Designing a minibinder for a Shewanella Fur family regulator

The target is a Fur family transcriptional regulator from Shewanella, possibly a single domain of the protein. Its binding site spans helices, strands and loops, mixing aromatic and aliphatic side chains with charged ones.

Target sequence: MTEVEQLLHQYHIKPTRKRVAVLDILTRSNQRHFTAEQLYLQLQTVGFDTGLATVYRVLNDFSSAGLLRRNQLIQGKAYYELADEQPHMHLIDIHQGEILEIQNDALVTQLLSTVQQMGYAIVDVQLNIYVKPQEQPPATVKY

Starting binder, 64 residues: MEFSFTRRLDDDLTVRVTAVQIGEDFWRLTVELTYKDGSVSILVFTLRAPFRSVEDLRRFFDRD

This is the structural model for those sequences.
């Protein structure tokens, strides 16, 4: 059983050729966030000929099963990313329309600790931070 | 020239597809998705296609 088929099985999704092809792109790409159009075009590039309706159905099924997160960002555009074990913090640049990922283990640990002290278990965390470039950036900034 | 249709993609997903001609065999597609919770997602892109009717648009969108 391939890695992609194992992942589909984990989420109780029957592995069809179309589902495997879409998930293969999502798991092998260096790109983290995809629109449906981007996935459609990449499927054409690898010679997997399928229509837009199929792509939207597959993405909706994956999102409903929890395999993907669907994020609506600026102007109602939907972006898809693999749901993984760790919370994600997104910087959304409203001027350039770009999404950046932030990894900060200390912030995540403090968030988990705070919620647990309140008597709750975390089910999911999504943090979207809307930003614009500074007019006079700091002298030294780590990304 | 403009072609438009609406249909159900799934029990919880409805789509409205609109194609507006912007050149010879050149179209701007707007795909508007409505989800079960009422949220709406819009995708706009351009493509080259010889659409001559709404049926041509529907076949393009629905091809398997």
């Amino acid at each position: 059983m391939t890695e992609v088929e194992q992942l589909l099985h984990q989420y109780h999704i029957k592995p069809t050729r179309k589902r495997v092809a879409v998930l293969d792109i999502l798991t092998r790409s260096n790109q983290r966030h995809f629109t449906a159009e981007q996935l459609y075009l990449q499927l054409q590039t690898v010679g997997f000929d399928t229509g837009l309706a199929t792509v939207y159905r597959v993405l909706n099924d994956f999102s409903s099963a929890g395999l993907l997160r669907r994020n609506q960002l600026i102007q109602g555009k939907a972006y898809y990313e693999l749901a993984d074990e760790q919370p994600h913090m997104h910087l959304i640049d409203i001027h350039q329309g770009e999404i950046l990922e932030i990894q900060n283990d200390a912030l995540v640990t403090q968030l988990l600790s705070t919620v647990q002290q309140m008597g709750y278990a975390i089910v999911d965390v999504q943090l979207n931070i809307y930003v614009k470039p500074q007019e006079q950036p700091p002298a030294t900034v780590k990304y | 020239m403009e072609f438009s249709f609406t249909r159900r993609l799934d029990d919880d997903l409805t789509v409205r597809v609109t194609a507006v001609q912007i050149g010879e065999d050149f179209w701007r597609l707007t795909v508007e998705l409505t989800y079960k919770d009422g949220s709406v997602s819009i995708l706009v892109f351009t493509l080259r296609a010889p659409f001559r009717s709404v049926e041509d648009l529907r076949r393009f969108f629905d091809r398997d």

All structures and effects on binding here are computed by a model, not measured. Each variant is compared with the parent, the best design so far, and substituted residues always belong to the binder.

1. Q: What follows from isoleucine in place of Leu33 and glutamine in place of Tyr35, both on the third strand?

A: Predicted binding is weaker, with no reliable pose. In the parent, Leu33 rests on target Tyr56, while Tyr35 lies against target Arg70 and hydrogen-bonds to Tyr80. Losing the ring may matter, but this pair cannot separate the two effects.

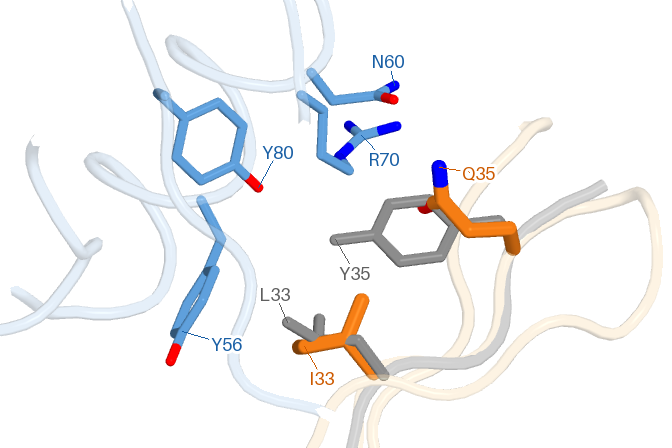
Substitutions Leu33 to isoleucine and Tyr35 to glutamine near target Tyr56, Arg70 and Tyr80, with old side chains gray, new ones orange and target residues blue. These views use one predicted model apiece and draw its polar contacts as dashes; the discussion ignores those that don't recur across predictions.

2. Q: How does phenylalanine fare in place of both Leu13 and Ser41, on the second and fourth strands?

A: The variant ranks worse and cannot be placed confidently. Leu13 had contacted target Asn60, and Ser41 had hydrogen-bonded to the backbone of target Ala78. Phenylalanine cannot make that bond and may crowd either spot.

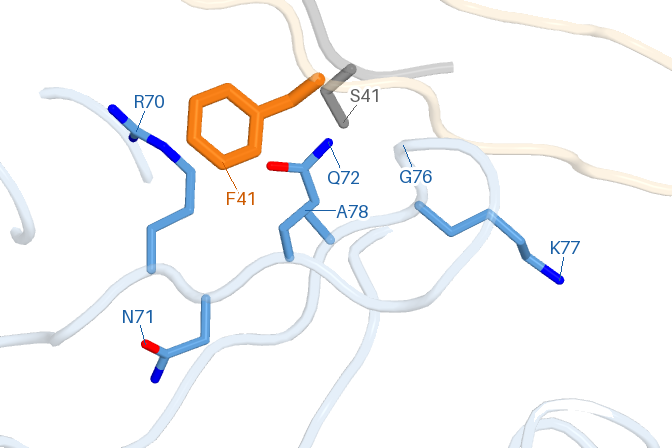
Phenylalanine in place of Ser41, near target Gln72, Lys77 and Ala78.

3. Q: What about phenylalanine in place of Tyr35, with threonine in place of fourth-strand Ile42?

A: Predicted binding is stronger, and this becomes the parent. Phe35 gives up the bond to target Tyr80 but lies against Arg70 and Ala78, suggesting that the hydroxyl is dispensable. Thr42 keeps the backbone bond to target Gly76, and binder Asp37 gains a salt bridge to target Arg70. Either substitution could be responsible.

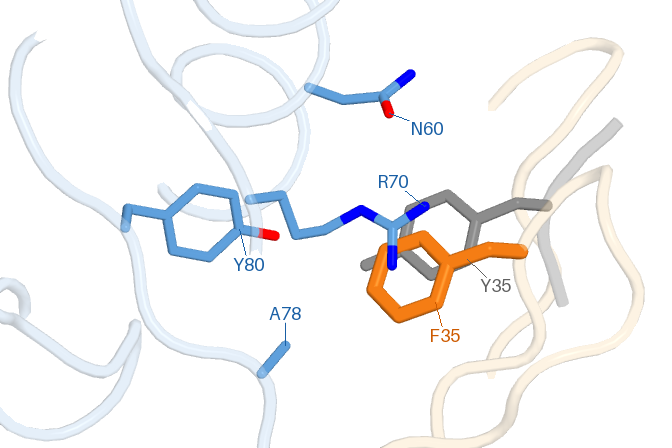
Phenylalanine in place of Tyr35, near target Arg70, Ala78 and Tyr80.

4. Q: What comes of asparagine in place of Phe35 and phenylalanine in place of fourth-strand Leu43?

A: A far weaker binder is expected, and its pose is uncertain. Asparagine removes the ring that covered target Arg70 and Ala78. Phenylalanine may also be too bulky where Leu43 met target Thr35 and Tyr56.

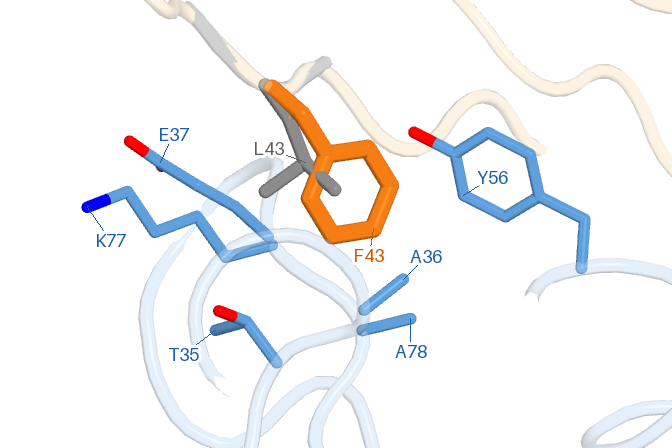
Phenylalanine in place of Leu43, laid onto the parent's pose near target Thr35, Glu37 and Tyr56.

5. Q: How does the binder respond to methionine in place of first-strand Leu9 and glutamate in place of Phe35?

A: It ranks far worse, without a dependable pose. Leu9 had packed against target Tyr56. Glutamate might seem a natural partner for target Arg70, yet every variant lacking a ring at 35 has lost ground, though always alongside another substitution.

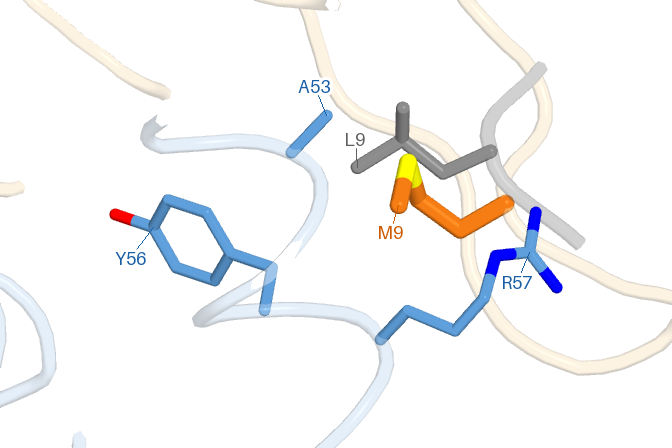
Methionine in place of Leu9, near target Ala53, Tyr56 and Arg57.

6. Q: What is the effect of lysine in place of loop residue Asp12 and tyrosine in place of fourth-strand Val44?

A: Predicted binding is weaker. Asp12 had hydrogen-bonded to target Asn60, whereas lysine only grazes Asn60 and Ser64. Tyr44, like valine, hardly reaches target Glu37. The lost bond is a plausible cause, although binder Leu43 also loses contact with target Thr35.

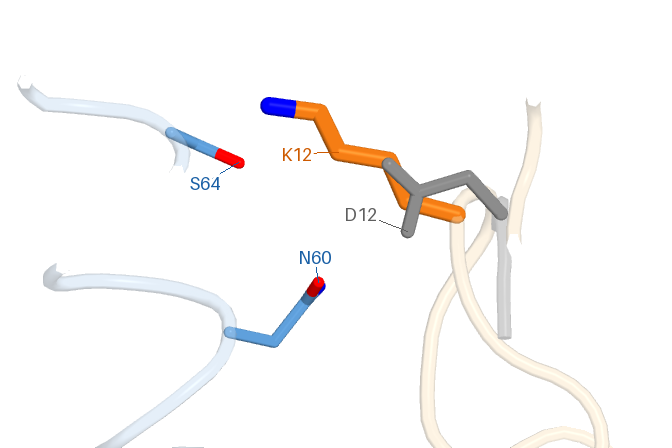
Lysine in place of Asp12, near target Asn60 and Ser64.

7. Q: And histidine in place of Asp12, with isoleucine in place of Leu13?

A: This pair ranks worse. His12 merely brushes target Asn60, so the hydrogen bond is again missing. Ile13 keeps leucine's contact with Asn60 but loses target Tyr56, perhaps because it branches closer to the backbone.

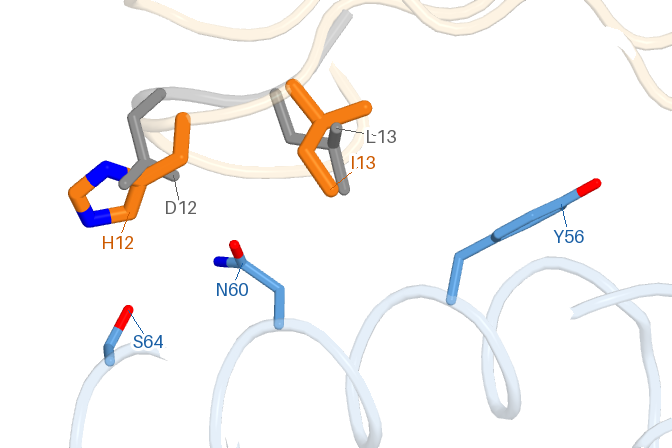
Histidine in place of Asp12 and isoleucine in place of Leu13, near target Tyr56, Asn60 and Ser64.

8. Q: What happens with asparagine in place of loop residue Asp37 and alanine in place of fourth-strand Val40?

A: Predicted binding is much weaker, and no convincing pose emerges. Neutral asparagine cannot keep the salt bridge to target Arg70. Val40 had bonded to target Gln72 through its backbone, which alanine could also do, though it may support the strand less well.

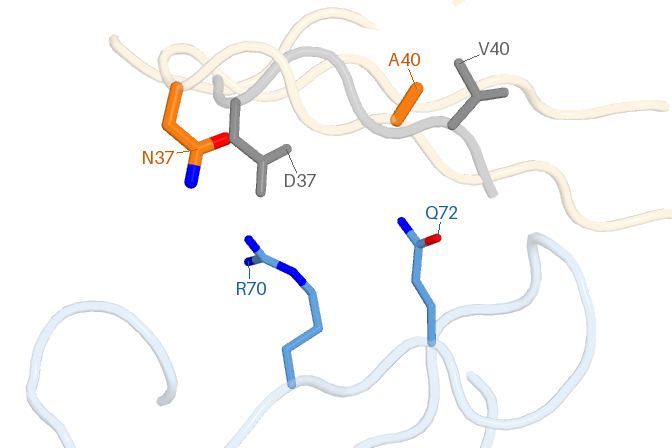
Asparagine in place of Asp37 and alanine in place of Val40, near target Arg70 and Gln72.

9. Q: Where does the variant rank with serine in place of first-strand Asp10 and valine in place of Phe61, in the helix?

A: It ranks worse. Serine removes a negative charge near target Asp61, which should be welcome. However, Phe61 had packed against target Leu52, Ala53 and Tyr56 and made backbone bonds to the first two. Valine keeps only the bond to Ala53, so the missing ring is the likelier cause.

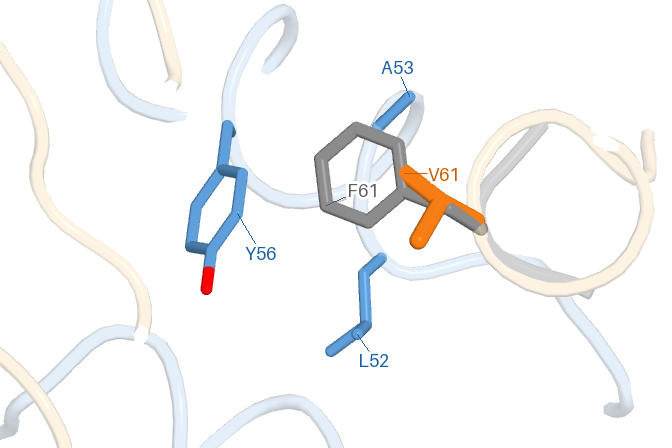
Valine in place of Phe61, near target Leu52, Ala53 and Tyr56.

10. Q: What does isoleucine in place of Leu33 do by itself?

A: The variant is expected to be a stronger binder and becomes the parent. Ile33 still rests on target Tyr56, while binder Leu9 gains target Ala53 and binder Leu43 loses Tyr56. These shifts do not clearly explain the gain, but isoleucine generally suits strands. In hindsight, glutamine looks the likelier problem in variant 1.

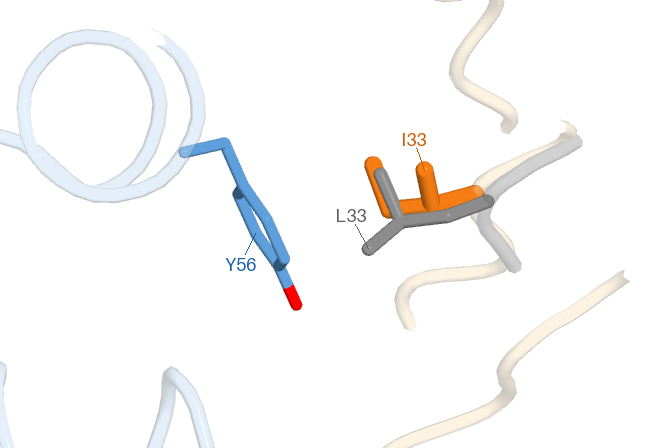
Isoleucine in place of Leu33, beside target Tyr56.

11. Q: What results from phenylalanine in place of Leu9 and glutamate in place of Asp64, at the binder's end?

A: Predicted binding is weaker. Phe9 keeps target Ala53 but trades Tyr56 for Arg57, possibly a poorer fit. Glu64 preserves the salt bridge to target Lys18. A new bridge from binder Asp10 to target Arg57 is evidently not enough to compensate.

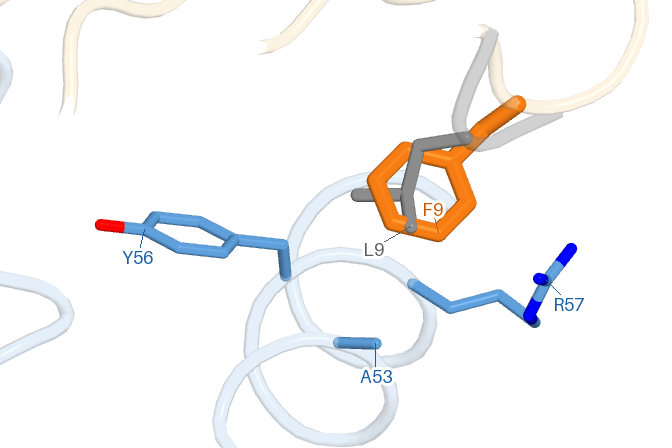
Phenylalanine in place of Leu9, near target Ala53, Tyr56 and Arg57.

12. Q: How about glutamine in place of first-strand Arg7 and lysine in place of Val44?

A: The ranking is about the same, and the parent stays. Glutamine removes a positive charge near target Arg57 but finds no lasting partner. Lys44 only skims target Glu37, and binder Phe61 loses contact with target Tyr56. Charges that look better on paper bring no net gain here.

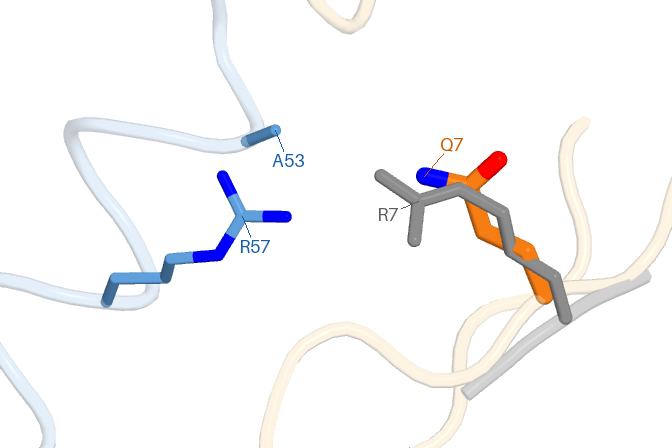
Glutamine in place of Arg7, near target Ala53 and Arg57.

13. Q: What follows from methionine in place of Ile33 and valine in place of Ser41?

A: The variant ranks far worse, with no trustworthy pose. Valine lacks the hydroxyl that bonded to the backbone of target Ala78, and flexible methionine may sit less firmly on target Tyr56. Both replacements of Ser41 have now accompanied a loss, though neither was tested alone.

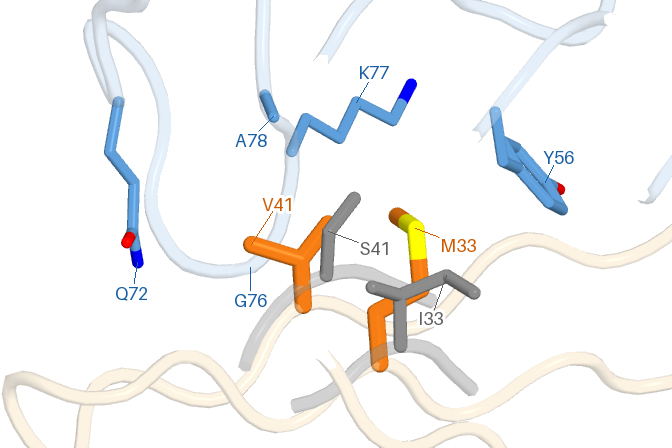
Methionine in place of Ile33 and valine in place of Ser41, near target Tyr56, Lys77 and Ala78.

14. Q: What is the effect of arginine in place of fourth-strand Phe45 and lysine in place of Arg63, in the terminal loop?

A: Predicted binding is stronger, and both substitutions carry forward. Arg45 exchanges packing against target Glu37 and Leu52 for a salt bridge to Glu37. Lys63 keeps the bridge to target Asp49 and the backbone bond to Gly51, but drops arginine's bonds to Tyr40, Gln44 and Thr50. The new bridge may help, though neither substitution is isolated.

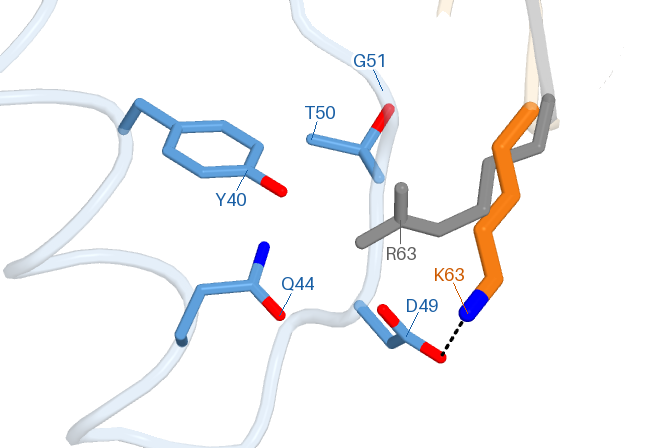
Lysine in place of Arg63, near target Tyr40, Gln44, Asp49 and Gly51.

15. Q: What comes of aspartate in place of Leu43, with phenylalanine back in place of Arg45?

A: This variant ranks better and becomes the parent. Leu43 had leaned on target Glu37, whereas aspartate hydrogen-bonds to target Tyr56 and forms a salt bridge with Lys77. Phe45 gives up arginine's bridge but packs against target Glu37, Tyr40 and Leu52, and binder Phe61 regains target Tyr56. Polar partners within reach plausibly suit Asp43, but the gain belongs to the pair.

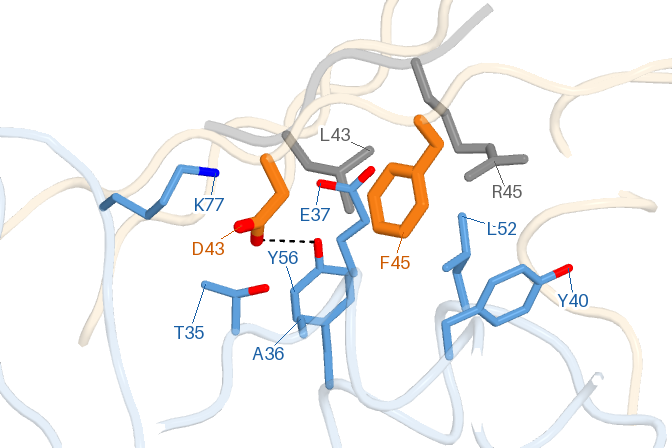
Aspartate in place of Leu43 and phenylalanine in place of Arg45, near target Glu37, Tyr40, Leu52, Tyr56 and Lys77.

16. Q: What happens with methionine in place of Leu13 and tryptophan in place of Phe60, in the helix?

A: Predicted binding is essentially unchanged, so the parent stays. Met13 reaches target Tyr56 and Arg57 as well as Asn60. Trp60 hydrogen-bonds to target Tyr40 and packs against it and Leu52, which phenylalanine scarcely touched. Losses elsewhere may offset this, including binder Asp37's bridge to target Arg70 and binder Phe35's contact with target Ala78.

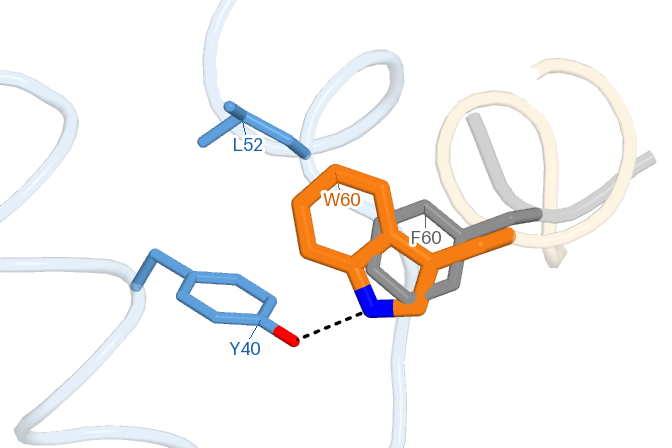
Tryptophan in place of Phe60, near target Tyr40 and Leu52.

The best design is variant 15, which differs from the start at Ile33, Phe35, Thr42, Asp43 and Lys63. Its predicted binding is far stronger, and its interface is modelled with confidence.

Final sequence: MEFSFTRRLDDDLTVRVTAVQIGEDFWRLTVEITFKDGSVSTDVFTLRAPFRSVEDLRRFFDKD

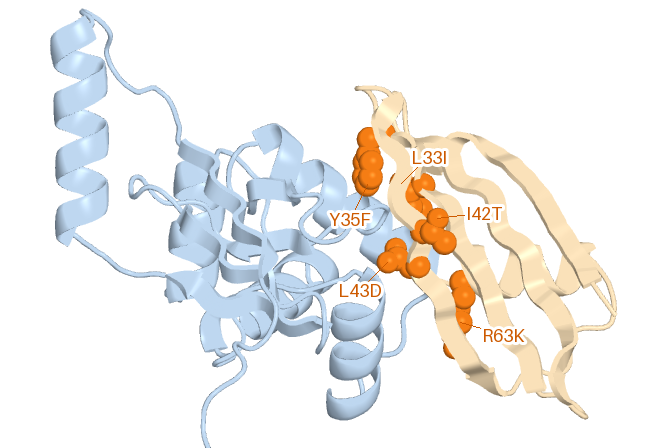
The final complex, with the target pale blue, the binder pale orange and side chains that differ from the start as orange spheres.

For this target, the predictions favor hydrophobic cover around its Tyr56, supplied by binder Leu9, Val31, Ile33 and Phe61. They also favor a ring at binder position 35 against target Arg70 and Ala78, and binder Phe45 fits against target Glu37, Tyr40 and Leu52 when paired with Asp43. Binder Val40, Ser41 and Thr42 hold the target loop from Gln72 to Ala78 through hydrogen bonds, largely involving backbone atoms.

Around this core, the predictions favor polar residues with definite partners: binder aspartates at 12, 37, 43 and 64 facing target Asn60, Arg70, Lys77 and Lys18 respectively, and a positive residue at 63 facing target Asp49. They argue against non-aromatic polar residues at 35, hydrophobic ones at 41, a small side chain at 61, and giving up Asp12 or Asp37. Because these substitutions were tested in pairs, each warning remains an inference.